The target is a bacterial protein containing a PTS EIIB type-4 domain. Its site combines a helical face with neighbouring loops, and the partner considered here is an 82-residue minibinder. Every structure described, and every gain, loss or tie in binding, is a computational estimate.

Target sequence: MTLVLARVDDRLIHGQVTVGWATHLKPDRLLLANNEIAADAWQSEVYAASVPREIEVSILSLAEAAAFLKRTTDQEEKVLLLTASVGEMAHLAGMGVPFKRINLGGLHYSSGKKEMLPFIYLGPDDLPSLRQLLGRGIRLNAQQVPGGVEHLVDAAAVQRMEDLF

Starting binder: MSEKNKKKLEIVLKILFYLFFGYFIDDDEYEKFFEEFKKDIKTTEDIEELEKRVEEEAKNEGNPFMNDQARRLFRLLKRKLQ

Backbone model:
């Protein structure tokens, strides 16, 4: 199994993912790690319906997704992982998922959030999660689409956001 | 419409909107369209009318993937609103 993208996108499954990244990376499987959606068969079916039929879809709890991602040798399968938040990625990393890179693809404005980039808004609860990921040696970037501008999200970038709260 | 049915409708509308318009980078334009769709959908008859409009747009674009996905989403929604 090869994790070709680990992306945070609070819109989850949409055109930047299905037309942009999936066309570029050609994953065999889209893995949506989300406890609420995974626990609801109807929601799971609805989110799965937004993925092209040629891509396998797994919608799993965080615990199930971590178990899946820690399997290393049985198949040459390209996996695109989605979560809705940086906290969920930090939770997966804390369960032993060996992330090398995580993409911040979209975290949209809502009340109380501050802008890091036009497509990345962060609240105070996101910042400890970003620190945990960086502390594990995981490279963080912010990039919306393939070929788009890539921004490094390092400790200095996180500190600048922390100073706004 | 019940609060649970409103939540189901909102999930499906969000996914439909993302399916047809989600490559847009402009969040203001996205929010305007999404709120416009939400305002017009109050009853099950509004859902039937929306389905017809989405089918017409999918046929006009000649995109069988979008037509197939929209049909599946409306079937799932209608099954749960009963």
């Amino acid at each position: 199994m090869t994790l070709v993208l680990a992306r945070v996108d609070d819109r989850l499954i949409h055109g930047q993912v299905t037309v942009g990244w999936a066309t570029h990376l050609k994953p065999d499987r889209l893995l949506l790690a989300n406890n609420e959606i995974a626990a609801d068969a109807w929601q799971s079916e609805v989110y799965a319906a937004s993925v092209p039929r040629e891509i396998e879809v797994s919608i799993l709890s965080l615990a199930e997704a971590a178990a899946f991602l820690k399997r290393t040798t049985d198949q040459e399968e390209k996996v695109l992982l989605l979560t809705a938040s940086v906290g969920e990625m930090a939770h997966l990393a804390g369960m032993g998922v060996p992330f090398k890179r995580i993409n911040l693809g979209g975290l949209h404005y809502s009340s109380g959030k501050k802008e890091m980039l036009p497509f990345i808004y962060l609240g105070p609860d996101d910042l400890p999660s970003l620190r945990q990921l960086l502390g594990r040696g995981i490279r963080l970037n912010a990039q919306q689409v393939p070929g788009g501008v890539e921004h490094l999200v390092d400790a200095a970038a996180v500190q600048r956001m922390e100073d706004l709260f | 419409m019940s609060e649970k049915n409103k939540k189901k409708l909102e999930i499906v509308l969000k996914i439909l909107f993302y399916l047809f318009f989600g490559y847009f980078i402009d969040d203001d334009e996205y929010e305007k369209f999404f709120e416009e769709f939400k305002k017009d959908i109050k009853t099950t008859e509004d859902i039937e009318e929306l389905e017809k409009r989405v089918e017409e747009e999918a046929k006009n674009e000649g995109n069988p993937f979008m037509n197939d996905q929209a049909r599946r989403l409306f079937r799932l929604l209608k099954r749960k609103l009963q």

Initially, the binder's first and fourth helices flank the target's Trp42 and Val46, while its second helix meets the target's Arg11. Each mutant is built on the incumbent, the best design so far, and compared with it. Mutated residues always belong to the binder, and their contact partners to the target.

Tryptophan in place of both Val12 and Arg72 is predicted to weaken binding greatly. Val12, in the first helix, rests on Trp42 and Val46, and Arg72, in the fourth, on Ala49 and Arg53. The bulky rings may crowd these surfaces, but the mutant cannot be placed reliably, so its contacts are unknown.

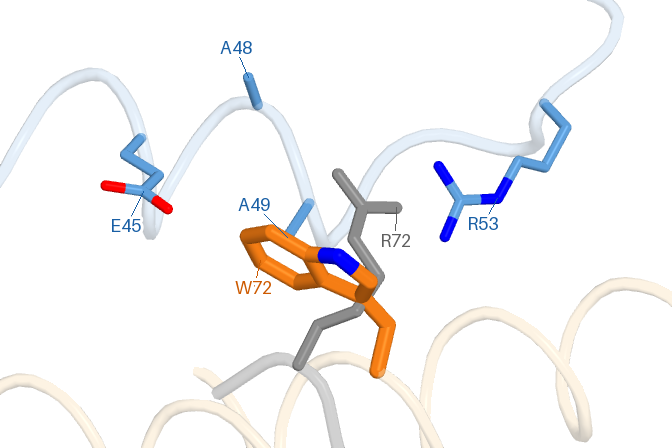
Tryptophan in place of Arg72 near the target's Glu45, Ala49 and Arg53, with the old side chain gray, the new one orange and target residues blue. Here and below, any dashes link polar atoms that lie close in one sampled model; only those that persist from model to model count as bonds in the text.

With arginine in place of Glu31 and valine in place of both Arg72 and Arg79, the binder is expected to fall behind the incumbent. Glu31 only grazes Arg11, but a positive charge there could repel it, and valine cannot sustain Arg79's salt bridge to Glu45. The pose is too uncertain to test either explanation.

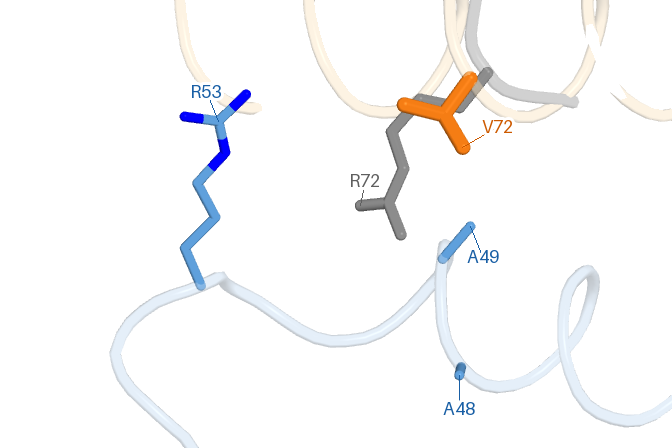
Valine in place of Arg72 beside the target's Ala48, Ala49 and Arg53.

Carrying leucine in place of Tyr30 and methionine in place of Arg79, the binder forms a weaker predicted interaction. It gives up an aromatic ring against Arg11 and the charge that pairs with Glu45. Either loss could matter, though again no dependable pose emerges.

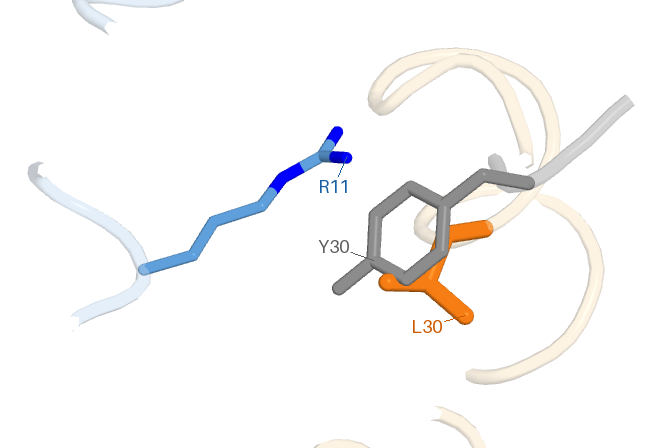
Leucine in place of Tyr30 near the target's Arg11, with the mutant overlaid on the earlier design's pose.

For aspartate in place of Lys8 and glutamine in place of Lys80, the prediction is that binding improves. Both positions lie against Trp42 before and after, while the binder's Arg72 gains a hydrogen bond to the backbone of Ala49. Shorter side chains may let the helices settle better, although neither mutation is isolated. Both pass into the new incumbent.

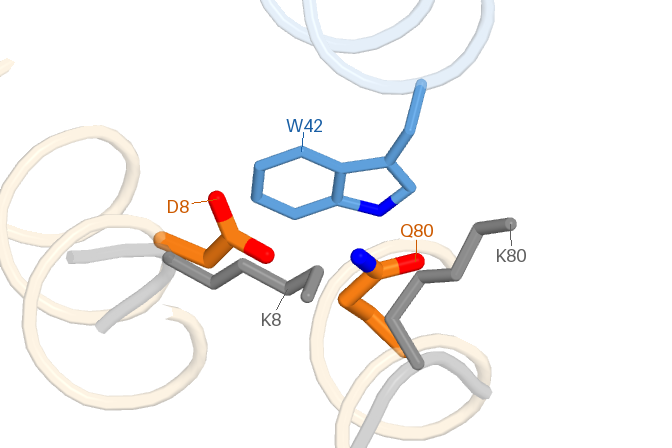
Aspartate in place of Lys8 and glutamine in place of Lys80 around the target's Trp42.

Arginine in place of Lys4, valine in place of Ile25 and threonine in place of Leu73 together weaken modelled binding. Arg4 gains a salt bridge to Asp40, and loop position 25 still has no lasting contact. Whereas Leu73 covers Val46 and Ala49, the smaller, polar threonine only brushes Ala49. The lost nonpolar packing plausibly outweighs the new ion pair.

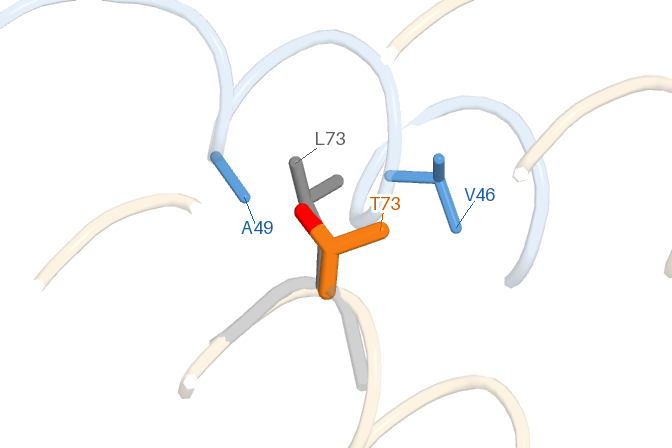
Threonine in place of Leu73 opposite the target's Val46 and Ala49.

A mutant with tyrosine in place of Ile25, asparagine in place of Arg79 and methionine in place of Gln80 is expected to trail the incumbent. Tyr25 finds no stable partner, and Met80 simply inherits the contact with Trp42. The salt bridge to Glu45 disappears, as does the backbone hydrogen bond between the binder's Leu76 and Trp42, suggesting a looser fourth helix.

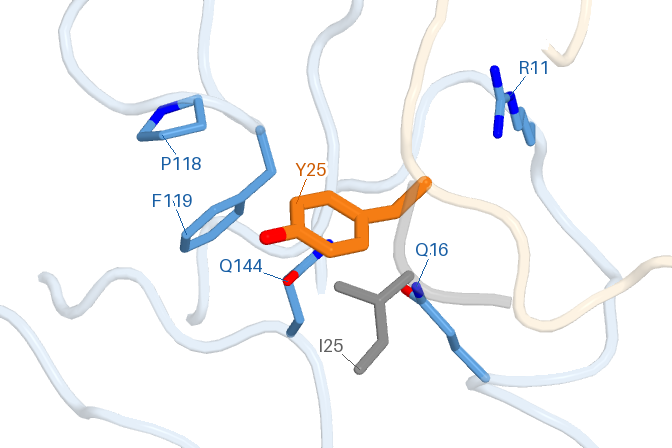
Tyrosine in place of Ile25, shown with the target's Arg11, Gln16 and Pro118.

Given valine in place of Ile15 and isoleucine in place of Leu73, the binder makes a stronger computed interaction. Val15 keeps Val46 and Tyr47 but releases Ser50, while position 73 exchanges Val46 for Ser50 and retains Ala49. The binder's Ile11 also reaches Val46, although some peripheral contacts lapse. The branched nonpolar side chains seem to share this surface more effectively, and both are carried forward.

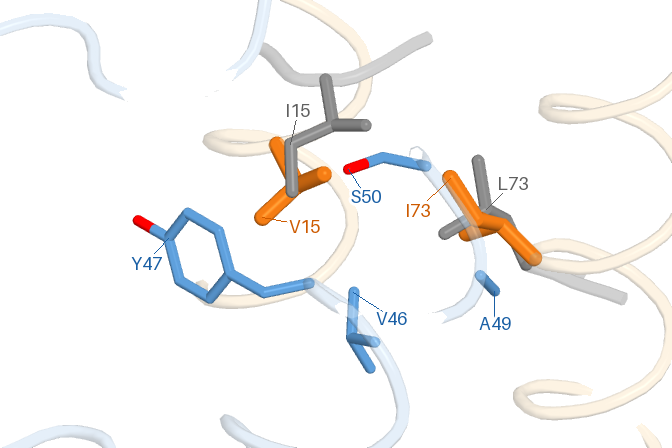
Valine in place of Ile15 and isoleucine in place of Leu73 against the target's Val46, Tyr47, Ala49 and Ser50.

With phenylalanine in place of Ile11, asparagine in place of Tyr18 and alanine in place of Leu77, predicted binding improves. Phe11 adds Tyr47 to the existing contacts with Trp42, Gln43 and Val46. Position 18 moves from the target's Arg11 to His14, and position 77 remains marginal to Trp42. An aromatic ring reaching between aromatic neighbours is an attractive explanation, but the mutations are assessed together, and all three enter the incumbent.

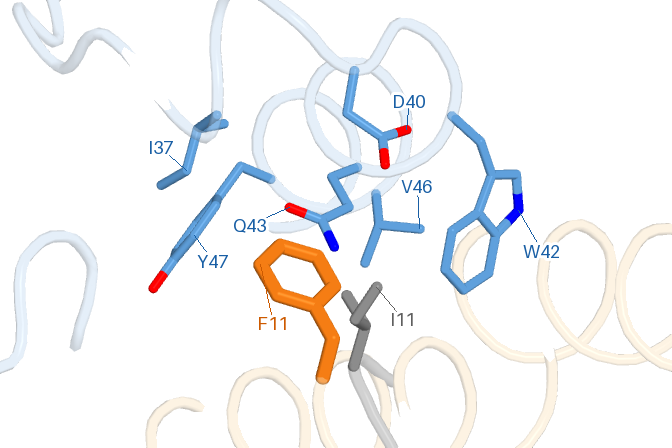
Phenylalanine in place of Ile11 among the target's Trp42, Gln43, Val46 and Tyr47.

Aspartate in place of Tyr30, combined with phenylalanine in place of Ala77, is predicted to weaken binding sharply. Phe77 now leans on Trp42, and the binder's Asp30 and Asp26 form salt bridges to Arg11. However, the binder's Asp27 loses both its own bridge to Arg11 and its contact with His108. The added acid appears to displace a useful arrangement.

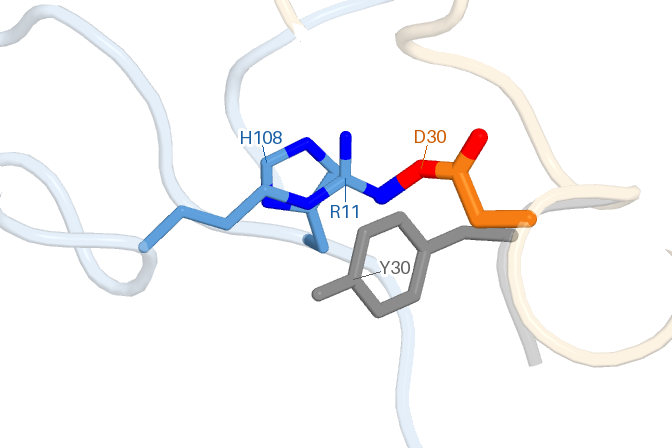
Aspartate in place of Tyr30 near the target's Arg11 and His108.

If arginine is put in place of Gln69 and glutamine in place of Ala77, the mutant is expected to fall far behind. Arg69 extends the fourth helix's contacts from Ala49 and Ser50 to Val51 and Pro52, and hydrogen-bonds to the Ser50 backbone. Gln77 still scarcely reaches Trp42. These contacts do not explain the decline.

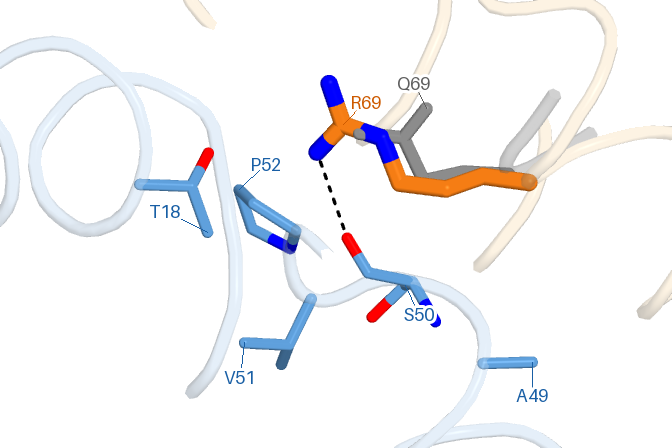
Arginine in place of Gln69 along the target's Ala49, Ser50, Val51 and Pro52.

Carrying glutamine in place of Phe11 and threonine in place of Gln69, the binder has a much weaker modelled interaction. Gln11 hydrogen-bonds to Tyr47 and keeps Gln43 but abandons Trp42 and Val46, while Thr69 retains only Ser50. A polar bond is probably poor compensation for uncovering a hydrophobic patch.

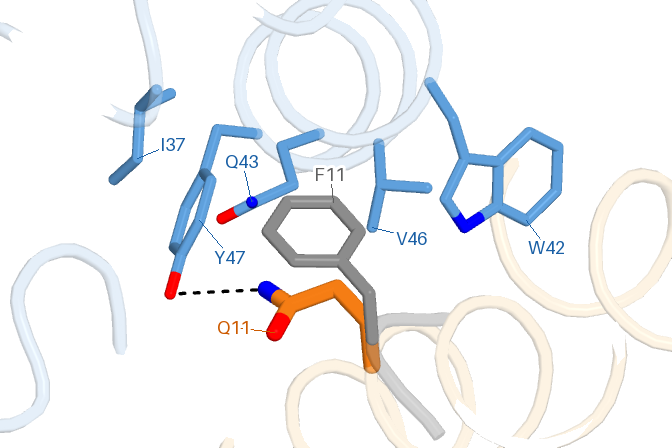
Glutamine in place of Phe11 facing the target's Trp42, Gln43, Val46 and Tyr47.

For serine in place of Lys39, proline in place of Gln69 and leucine in place of Ala70, predicted binding holds roughly level. Positions 39 and 70 stay clear of the target, while Pro69 trades Ala49 for Val51 and Pro52 and keeps Ser50. Glutamine thus seems dispensable at position 69, at least in this combination. The incumbent stands.

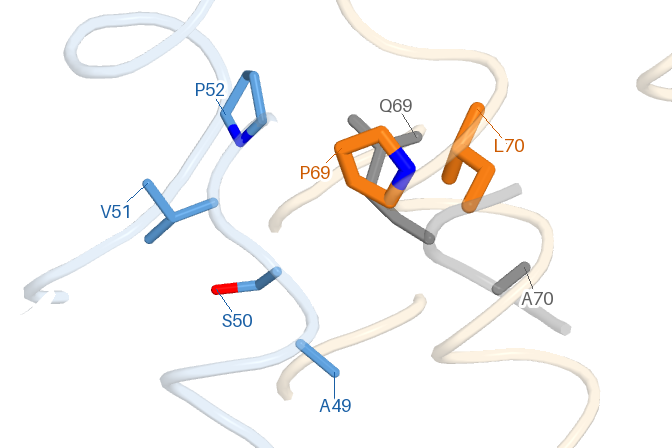
Proline in place of Gln69 and leucine in place of Ala70, with the target's Ala49 to Pro52.

Proline in place of Lys4 and tryptophan in place of Phe11 greatly weaken computed binding. Position 4 has no persistent partner either way. Trp11 keeps Trp42, Gln43 and Tyr47 but loses Val46, and the backbone bond from the binder's Leu76 to Trp42 breaks. The larger ring may fit poorly, though proline could also disturb the first helix.

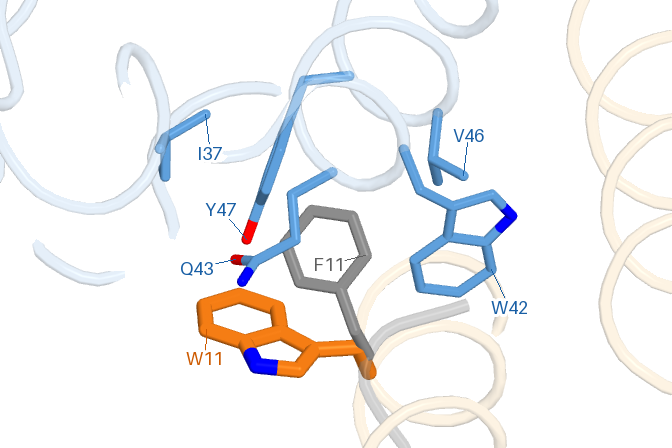
Tryptophan in place of Phe11 beside the target's Trp42, Gln43, Val46 and Tyr47.

With leucine in place of Ile25 and glutamate in place of Leu76, the binder is expected to rank well below the incumbent. Position 25 skims Arg11 in both forms. Glu76 touches and hydrogen-bonds to Trp42 but forfeits leucine's packing on Glu45 and Val46. A carboxylate is probably ill suited to a spot between an acid and a nonpolar side chain.

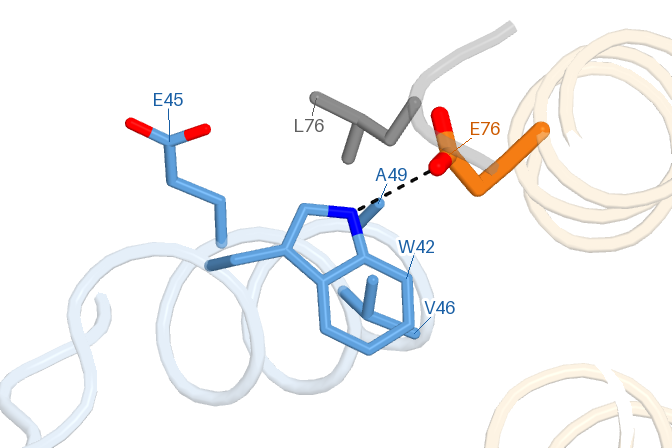
Glutamate in place of Leu76 near the target's Trp42, Glu45 and Val46.

Bearing aspartate in place of Phe11, leucine in place of Ile73 and phenylalanine in place of Leu76, the binder forms a weaker predicted interaction. Asp11 loses Val46 and Tyr47 and sits near the like-charged Asp40. Leu73 adds Val46, and Phe76 spreads over Trp42, Glu45, Val46 and Ala49. This broader packing apparently fails to offset the losses, but the pose shifts, which blurs individual contributions.

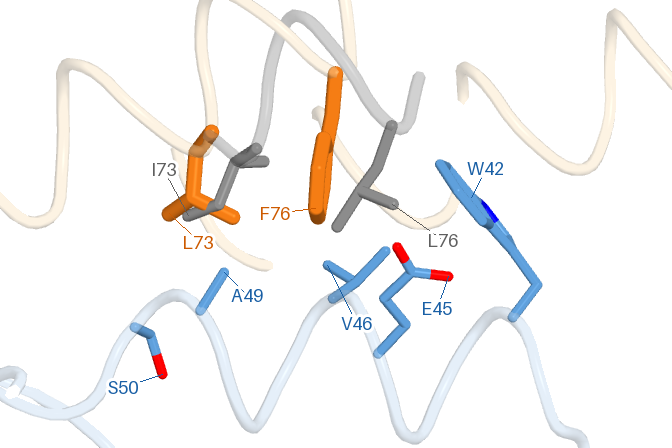
Phenylalanine in place of Leu76 and leucine in place of Ile73 over the target's Trp42, Val46, Ala49 and Ser50.

For tyrosine in place of each of Val12, Asn18 and Leu76, modelled binding worsens greatly. The original residues touch Trp42, His14 and the Trp42–Val46 stretch, respectively, whereas the mutant has no trustworthy pose. Since earlier incumbents accommodate Tyr18, crowding at position 12 or 76 is the likelier cause.

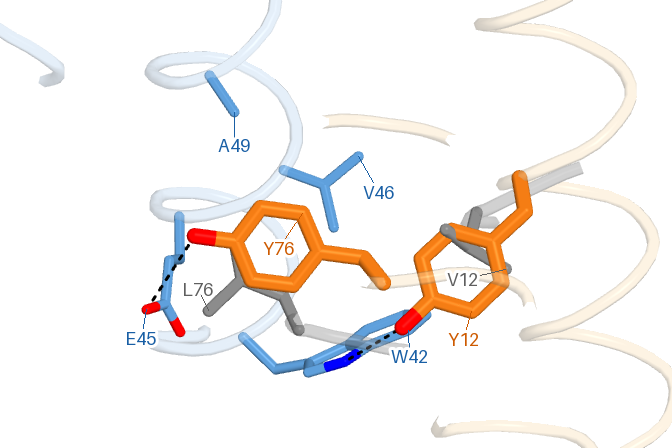
Tyrosine in place of Leu76 and Val12 near the target's Trp42, Glu45, Val46 and Ala49.

The best design overall therefore carries Asp8, Phe11, Val15, Asn18, Ile73, Ala77 and Gln80. It is predicted to bind far better than the starting binder, and its interface is modelled with confidence.

Final binder: MSEKNKKDLEFVLKVLFNLFFGYFIDDDEYEKFFEEFKKDIKTTEDIEELEKRVEEEAKNEGNPFMNDQARRIFRLAKRQLQ

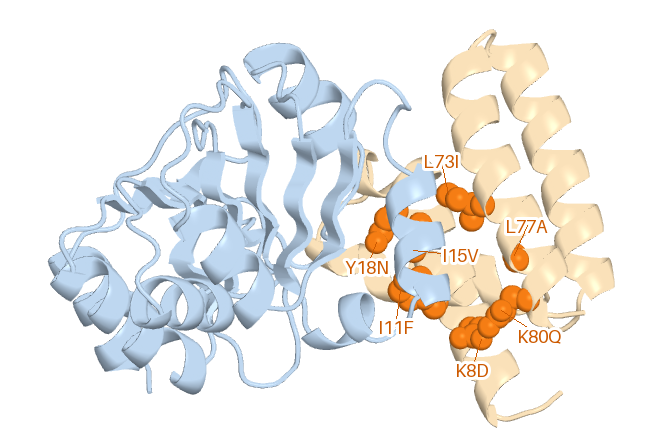
The final complex, with the target pale blue, the binder pale orange and side chains that differ from the start as orange spheres.

The predictions favor closely fitted nonpolar cover for the target's Trp42, Val46, Tyr47 and Ala49. On the binder, this means phenylalanine at position 11, compact valines at 12 and 15, isoleucine at 73 and leucine at 76. At the margins, Asp8 and Gln80 flank Trp42, Asn18 meets His14, and position 77 fares best as alanine. The binder's Asp27 and Tyr30 engage the target's Arg11, its Tyr23 lies on Gly15 and Gln16, its Asp68 pairs with Arg53, and its Arg72 hydrogen-bonds to the backbone of Ala49 and Val51.

Because mutations always come in groups, the cautions are inferences. The predictions disfavor polar or charged side chains at binder positions 11, 73 and 76, tryptophan at 11, large rings at 12 and 76, and replacement of Tyr30 or Arg72. Mutants lacking Arg79 also fare worse, although its salt bridge is not a steady feature of the final interface. An extra salt bridge or hydrogen bond does not appear to repay the loss of packing on the target's hydrophobic face.